The binder covers a largely acidic surface of its target, a NUDIX hydrolase from Deinococci. On one side, an arginine-bearing loop joins two strands. Nearby lie a loop with a proline between two aspartates, a helix carrying several glutamates, and another acidic loop.

Target sequence: MREVIFDGRIVRLVVLDGKWEVVEHADAVGVLVARGRQVLGVRQPRVAIGRDSWEVPAGLVDPDEDPLRAAAREMAEEAQLGGRFELIARFYTSPGFTDEETYLYELHEAAPVDGTPEADEELTLEWRDALEAWEAIKDGRLATSSVTAVALRHVLAREGVAP

The starting design, a 70-residue minibinder that meets this surface with two helices: GLRFTEREQRNLARLQRQLQYSIQYFARSEASGSPYVPFNRREVRKATKRVDRYLARVRRRNAEDAARNQ

Here is the predicted structure of the unmutated complex.
């Protein structure tokens, strides 16, 4: 038995079998663009955590859309970049309360493509060293998403950098 | 006209509801002079594109079905 409690702009809160509180949400994609240890991120305000976050470019998957197509579309729109996409991770974002699955792609051979530009005050692109970003996140000085944390660890492991 | 499966009808209805919420949020933010007006405008644009992309997907499925039935 599924009871809808709230059907909102981007989430639907339901109760399953009179007990399980679940946030239904579209799946998400994130995209790693790296130059050695340098990682491309987007700095943006996140109301839910009350501060700016630095995250890999990300977006939502449309109903029935292939996550790869969603990743390519989001990169063209947010960063005006395209190239060869490789799926490098796939995980449930927070399965204790949401059904959202996140797909992390790496964009190789990134090159400019046409796309709808974002307004400057809505989106800021920032390259960061993966180790410096990781240390700042660990120390609470930089807020990020789980998919960005996975992307950073992917880069650090590939570059042979501890921790 | 376009023919929609039950699942496509539900998906489109949800996307349209999300668009309507985004429009309402944008309108409220304009009325109150909120610093979030640019963000809310962007959200309306994104929600509109989502609806349009989904309709295009349904159109493609209808065309594929018609070709298969010939």
């Amino acid at each position: 038995m599924r009871e809808v409690i709230f059907d909102g702009r981007i989430v639907r809160l339901v109760v399953l079998d009179g007990k399980w509180e679940v946030v239904e949400h579209a799946d998400a994609v994130g995209v790693l663009v790296a130059r050695g240890r340098q990682v491309l991120g987007v700095r943006q305000p996140r109301v839910a955590i009350g501060r700016d976050s630095w995250e890999v470019p990300a977006g939502l998957v449309d109903p029935d859309e292939d996550p790869l197509r969603a990743a390519a579309r989001e990169m063209a729109e947010e960063a005006q970049l395209g190239g060869r996409f490789e799926l490098i991770a796939r995980f449930y974002t927070s399965p204790g309360f949401t059904d959202e699955e996140t797909y992390l792609y790496e964009l190789h051979e990134a090159a400019p493509v046409d796309g709808t530009p974002e307004a400057d005050e809505e989106l800021t692109l920032e390259w960061r060293d993966a180790l410096e970003a990781w240390e700042a996140i660990k120390d609470g000085r930089l807020a990020t998403s789980s998919v960005t944390a996975v992307a950073l660890r992917h880069v650090l492991a590939r570059e042979g950098v501890a921790p | 006209g376009l023919r929609f499966t039950e699942r496509e009808q539900r998906n489109l209805a949800r996307l349209q509801r999300q668009l309507q919420y985004s429009i309402q949020y944008f309108a409220r933010s304009e009325a109150s002079g909120s610093p979030y007006v640019p963000f809310n405008r962007r959200e309306v644009r994104k929600a509109t594109k989502r609806v349009d992309r989904y309709l295009a997907r349904v159109r493609r499925r209808n065309a594929e079905d018609a070709a298969r039935n010939q």

Every structure and effect on binding here is a computational judgement, not a measurement. Each variant is made from, and compared with, the best design so far, called the template.

## Variant 1: positions 38 and 42

The variant with lysine in place of Pro38 and threonine in place of Arg42 is predicted to bind about as strongly as the template. In the binder's second helix, position 38 stops packing against target Glu122, and position 42 trades a salt bridge to target Glu78 for contact with Ala119 and a hydrogen bond to the Asp120 backbone. Binder Arg41 and Lys46 gain contacts that may offset the losses. Neither change is kept.

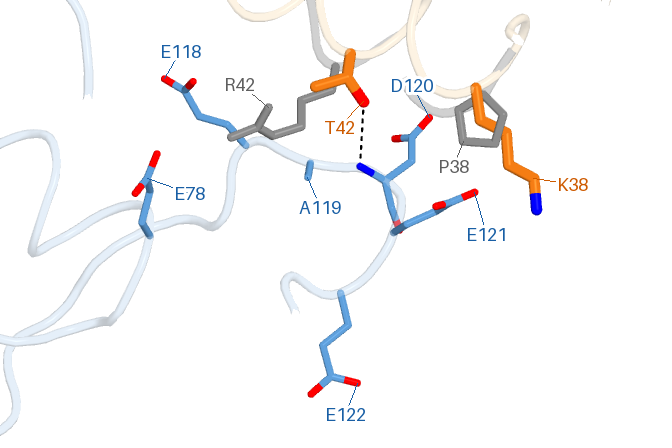
Lysine in place of Pro38 and threonine in place of Arg42 near target Glu78, Asp120 and Glu122, with old side chains gray, new ones orange and target residues blue. Only one of the repeated predictions is pictured each time, with dashes for its possible hydrogen bonds; the description keeps to bonds found in a majority of the models.

## Variant 2: position 57

Applied to the template, tyrosine in place of Arg57 is computed to be neutral for binding. This second-helix arginine touches target Asp64 and Glu65 and hydrogen-bonds to the Asp64 backbone. Tyrosine retains only the packing against Asp64, which suggests that the hydrogen bond is dispensable. The template stays.

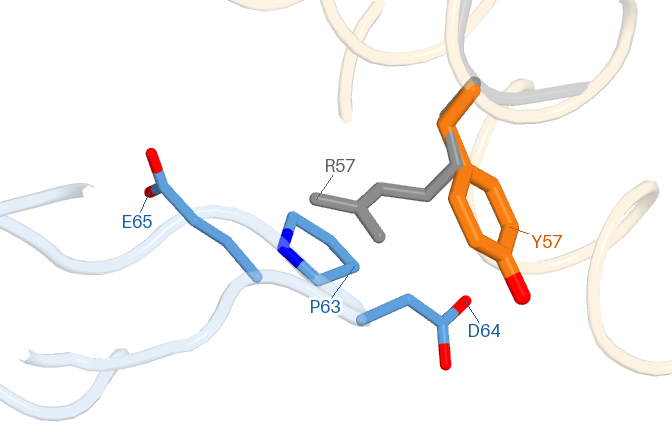
Tyrosine in place of Arg57, near target Pro63, Asp64 and Glu65.

## Variant 3: positions 14 and 43

With lysine in place of Arg14 and isoleucine in place of Glu43, the binder is expected to roughly match the template. The changes, one in each helix, remove salt bridges to target Asp7 and Arg9 respectively, and binder Arg42 loses target Glu78. New contacts from binder Tyr21, Ser22 and Asn40 to target Asp7 and Arg9 may compensate. Neither change is adopted.

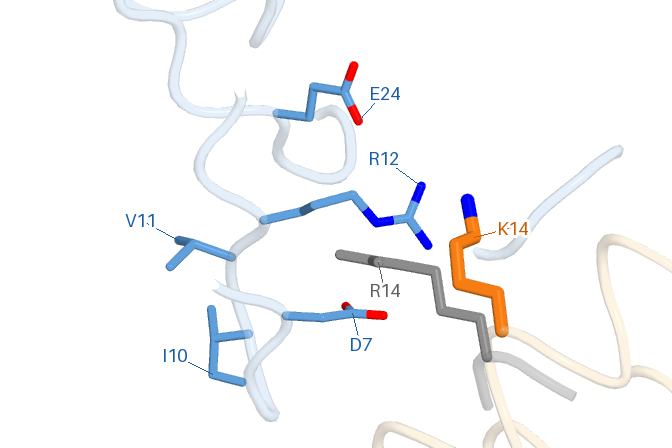
Lysine in place of Arg14, near target Asp7 and Arg12.

## Variant 4: positions 18 and 45

In the predictions, leucine in place of Gln18 with glycine in place of Arg45 appears to compromise binding. In the template, first-helix Gln18 rests against target Arg9 and second-helix Arg45 pairs with target Glu118. The variant cannot be placed reliably on the target and is dropped. Glycine removes a charge and may loosen the helix, but either change could be responsible.

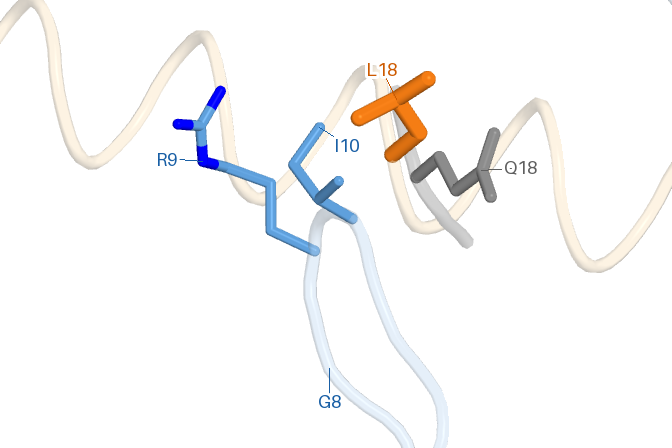
Leucine in place of Gln18, near target Gly8, Arg9 and Ile10.

## Variant 5: positions 45 and 53

The variant with glutamate in place of Arg45 and tyrosine in place of Arg53 is predicted to bind far less strongly. These second-helix arginines form salt bridges with target Glu118 and Asp62 respectively. No dependable arrangement emerges for the variant, but removing two positive charges and adding a negative one plausibly suits this acidic surface poorly. Both arginines stay.

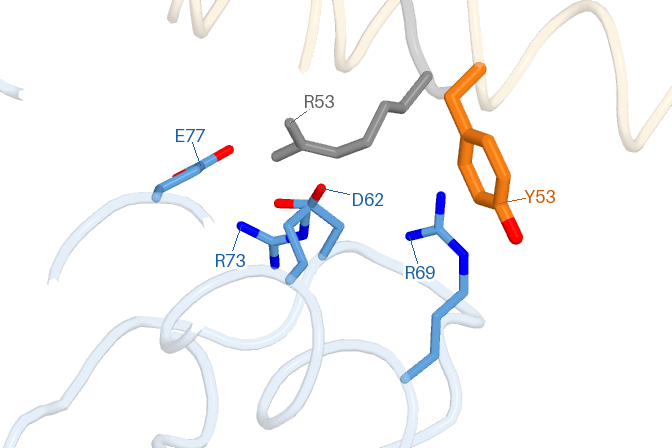
Tyrosine in place of Arg53, near target Asp62, Arg73 and Glu77.

## Variant 6: positions 15 and 49

Applied together, tyrosine in place of Leu15 and arginine in place of Lys49 strongly disfavor predicted binding. In the template, first-helix Leu15 sits against target Pro63, while second-helix Lys49 only grazes target Glu77. The variant's position on the target is uncertain. A bulky ring might crowd the proline, although the two effects cannot be separated. Both changes are discarded.

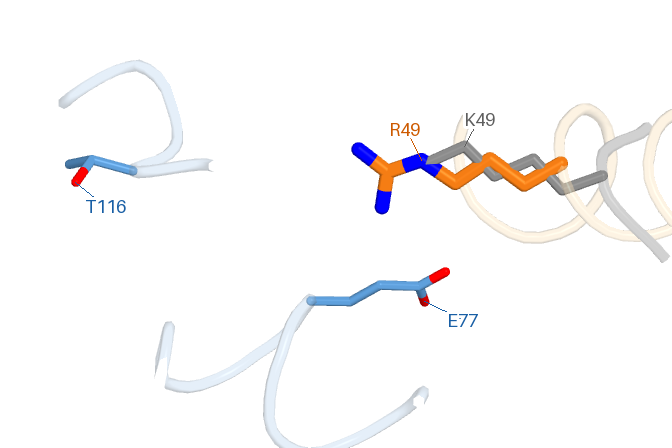
Arginine in place of Lys49, near target Glu77 and Thr116.

## Variant 7: position 15

With alanine in place of Leu15, the binder is expected to underperform the template. Alanine makes no lasting contact with target Pro63, and binder Tyr54 loses both its packing against that proline and its hydrogen bond to target Asp64. Leucine seems to supply a nonpolar contact while also supporting the tyrosine, and it is retained.

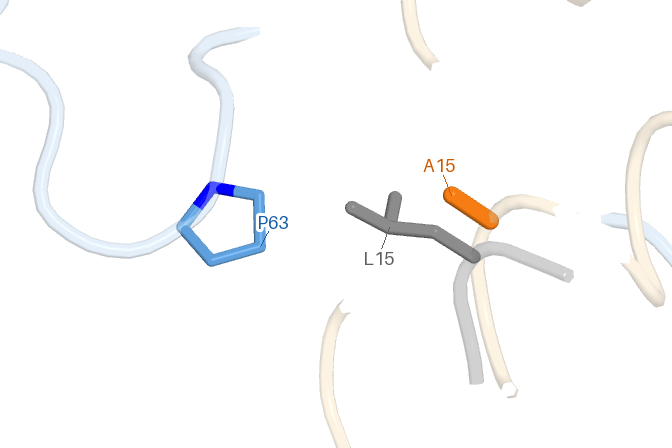
Alanine in place of Leu15, near target Pro63.

## Variant 8: positions 7 and 22

As modelled, histidine in place of Arg7 with alanine in place of Ser22 appears to boost binding. Both lie in the first helix. Position 7 exchanges a salt bridge to target Asp64 for a hydrogen bond, and Ala22 settles against target Arg9, which serine only brushed. Binder Tyr21 gains target Asp7 and binder Arg45 gains target Glu121, while binder Arg42 loses target Glu78. Alanine's closer packing and preference for helices may help, but neither change is tested alone. This variant becomes the template.

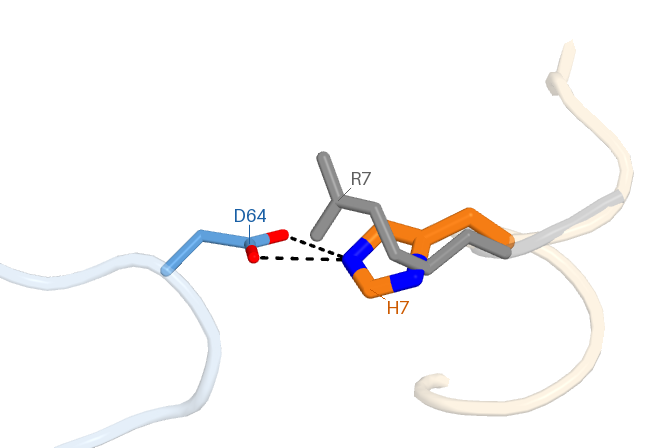
Histidine in place of Arg7, near target Asp64.

## Variant 9: position 43

The variant with asparagine in place of Glu43 is predicted to bind more strongly. A salt bridge to target Arg9 gives way to simple packing. Nearby, binder Arg41, Arg42 and Lys46 gain bridges to target Asp120, Glu78 and Glu74 respectively, though binder Arg45 loses target Glu121. A neutral, polar residue may free these basic neighbors to engage the target. Charge may not be the whole explanation, since isoleucine here, alongside another change, brought no gain. Asn43 is carried forward.

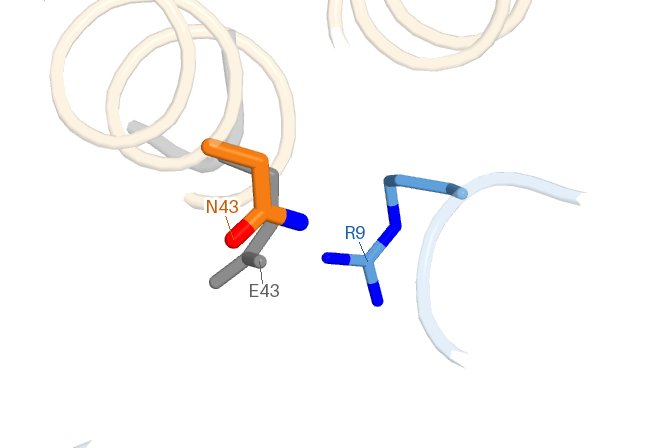
Asparagine in place of Glu43, near target Arg9.

## Variant 10: position 25

Applied to the template, arginine in place of Tyr25 disfavors modelled binding. The first-helix tyrosine lies against target Arg9, whereas arginine finds no stable partner, perhaps because like charges repel. Binder Tyr21, Ala22 and Tyr36 also lose contacts, and gains elsewhere apparently fall short of replacing them. Tyr25 stays.

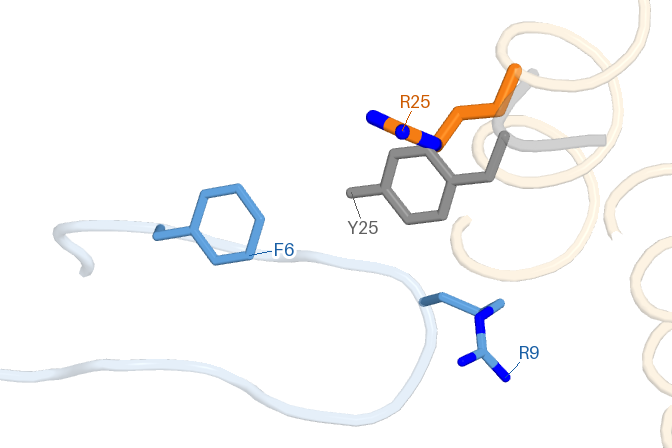
Arginine in place of Tyr25, near target Phe6 and Arg9.

## Variant 11: positions 18 and 25

With asparagine in place of Gln18 and histidine in place of Tyr25, the binder is expected to fall far below the template. Asn18 still meets target Arg9, but His25 scarcely reaches it. Binder Ala22 loses that arginine too, and binder Tyr21 loses target Phe6. Together, the smaller side chains seem to loosen the fit around this loop, and neither is kept.

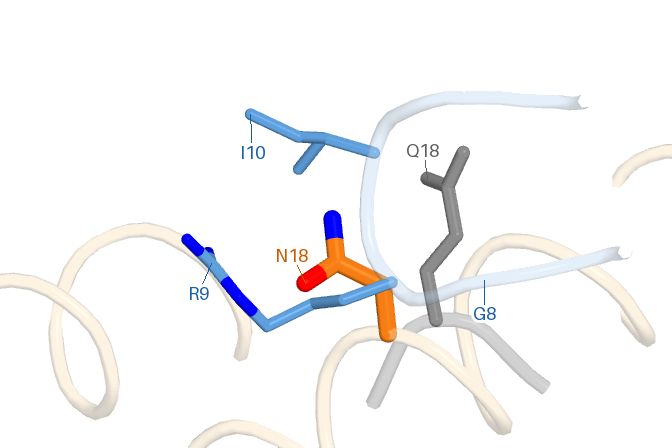
Asparagine in place of Gln18, near target Gly8, Arg9 and Ile10.

## Variant 12: position 39

In the predictions, tyrosine in place of Phe39 appears to be neutral. Phenylalanine, early in the second helix, leans on target Pro45, while the more polar tyrosine only skims target Arg9, Pro45 and Arg46. The original packing may therefore contribute little. The template is unchanged.

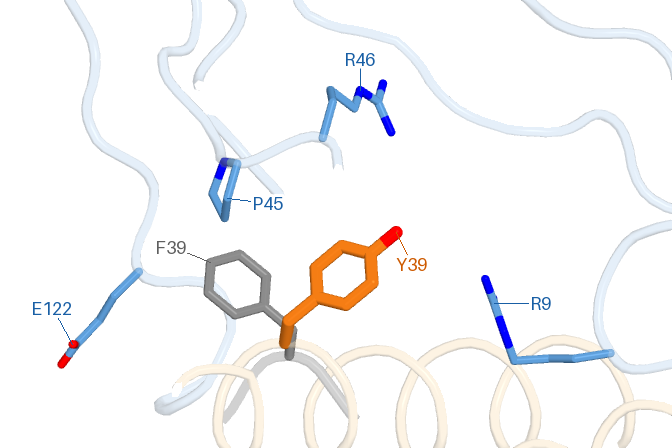
Tyrosine in place of Phe39, near target Arg9, Pro45 and Arg46.

## Variant 13: position 39

The variant with leucine in place of Phe39 is predicted to bind more strongly. Leucine gives up the packing against target Pro45 and only lightly touches target Val47 and Glu122, while binder Arg41 loses its bridge to target Asp120. The contacts do not explain the gain, though a smaller nonpolar side chain may fit more easily than either ring. Leu39 joins the template.

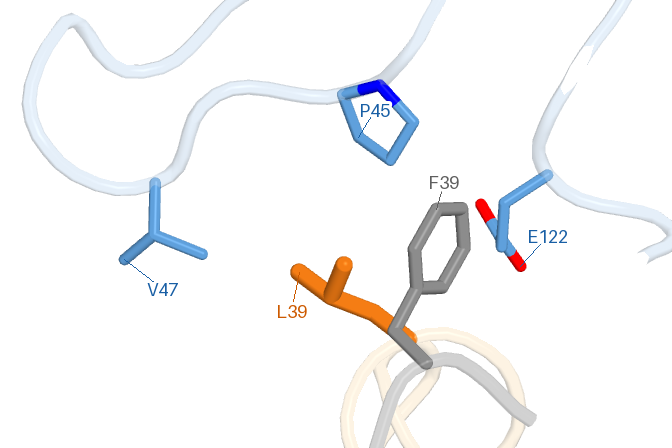
Leucine in place of Phe39, near target Pro45, Val47 and Glu122.

## Variant 14: position 42

Applied to the template, lysine in place of Arg42 leaves computed binding about the same. Arginine bridges target Glu78 and Asp120 and lies against Leu123, whereas lysine makes only glancing contacts. Retaining the charge may help, but the earlier threonine variant also suggests that these bridges are dispensable. Arg42 remains.

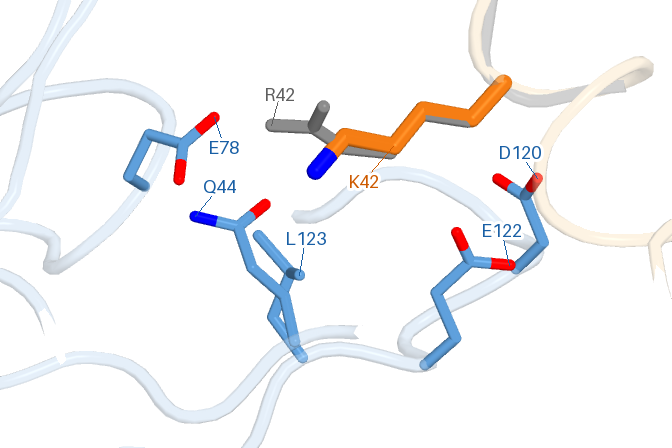
Lysine in place of Arg42, near target Glu78, Asp120 and Leu123.

## Variant 15: position 22

With tryptophan in place of Ala22, the binder is expected to underperform the template by a wide margin. The large ring reaches target Arg9 and Ile10, but binder Arg17, Tyr21 and Asn43 lose their packing against target Asp7, Phe6 and Arg9 respectively. Tryptophan probably wedges apart surfaces that accommodate serine or alanine. Ala22 stays.

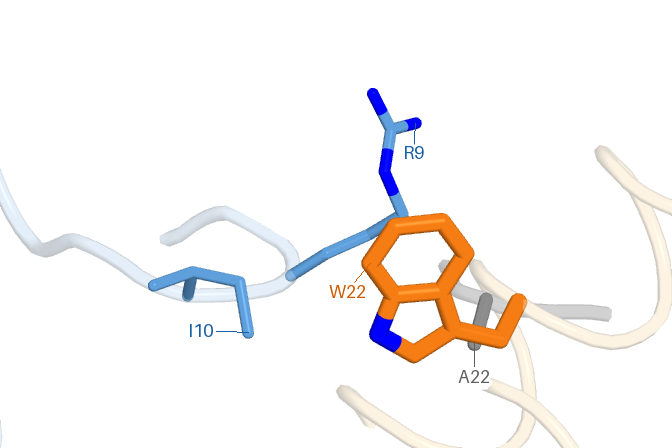
Tryptophan in place of Ala22, near target Arg9 and Ile10.

## Variant 16: position 38

As modelled, tyrosine in place of Pro38 appears to be neutral. Packing at this position shifts from target Glu122 to target Pro45, which binder Leu39 now also meets. Binder Arg45 and Lys49 lose their bridges to target Glu118, so gains and losses may cancel. The change is not adopted.

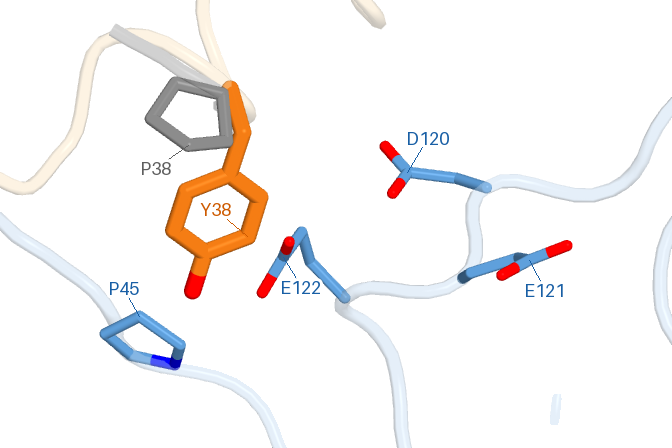
Tyrosine in place of Pro38, near target Pro45 and Glu122.

## Variant 17: position 45

The variant with lysine in place of Arg45 is predicted to bind about as strongly as the template. Arginine pairs with target Glu118 and Asp120, and lysine with Asp120 alone. A positive charge may suffice here, consistent with the poorer glycine and glutamate variants, although each of those carried another change. Arg45 is retained.

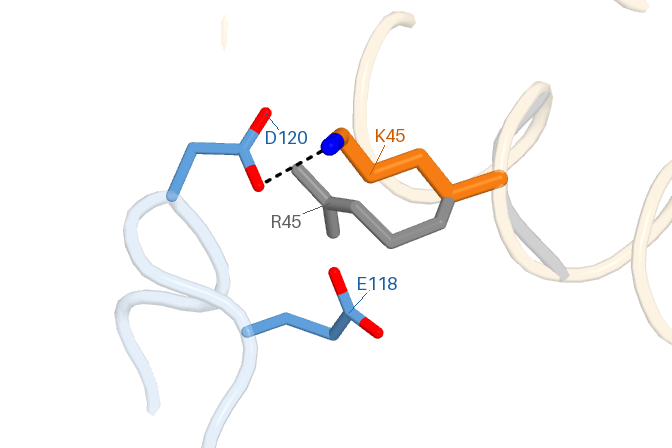
Lysine in place of Arg45, near target Glu118 and Asp120.

## Variant 18: position 46

Applied to the template, leucine in place of Lys46 is computed to be neutral for binding. This second-helix position loses salt bridges to target Glu74 and Glu78, while binder Arg45 gains a hydrogen bond to the backbone of target Ala119. The bridges may be worth little, as often happens when water competes for the charges. The template stays.

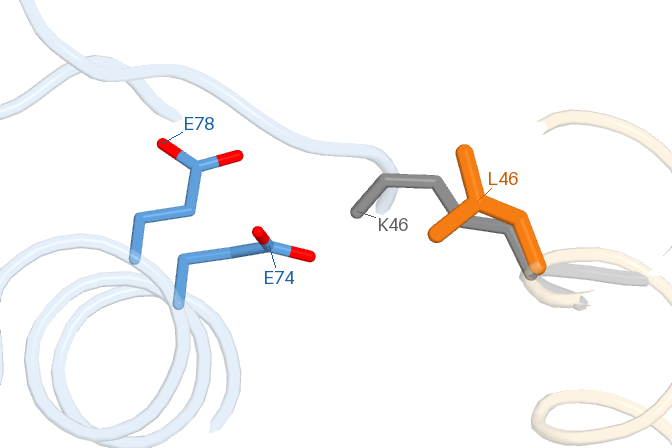
Leucine in place of Lys46, near target Glu74 and Glu78.

## The resulting design

The best design is variant 13, whose interface is modelled with confidence and whose predicted binding is far better than at the start. It has histidine in place of Arg7, alanine in place of Ser22, leucine in place of Phe39 and asparagine in place of Glu43.

Its sequence: GLRFTEHEQRNLARLQRQLQYAIQYFARSEASGSPYVPLNRRNVRKATKRVDRYLARVRRRNAEDAARNQ

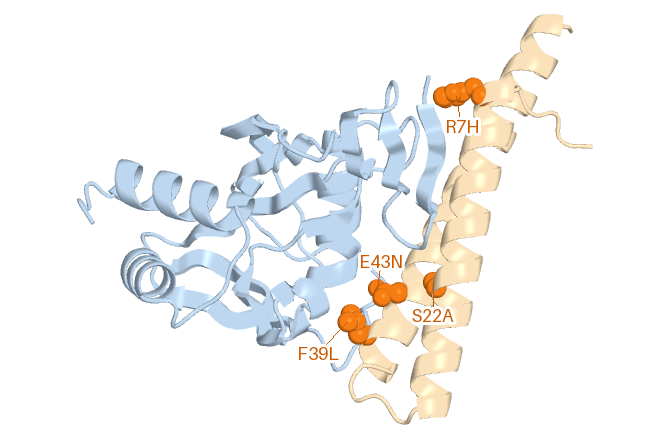
The whole final complex, with the target pale blue, the binder pale orange and side chains that differ from the start as orange spheres.

The predictions favor a close fit around two target loops. Target Arg9 is best surrounded by uncharged binder residues: Gln18, the rings of Tyr21 and Tyr25, a small Ala22 and a polar Asn43. Target Pro63 and Asp64 favor a medium-sized nonpolar residue at binder position 15, accompanied by Tyr54 and His7. At binder position 39, leucine is preferred to either aromatic residue tried.

Along the acidic surface, the predictions favor a positively charged second helix, probably most of all at position 45 and perhaps 53, although the losses there come from paired changes. Individual contacts at binder positions 14, 38, 42, 46 and 57 appear replaceable. The changes to avoid are great bulk at 22, arginine at 25, alanine and possibly tyrosine at 15, shortening 18 and 25 together, and acidic residues at 43 and probably 45.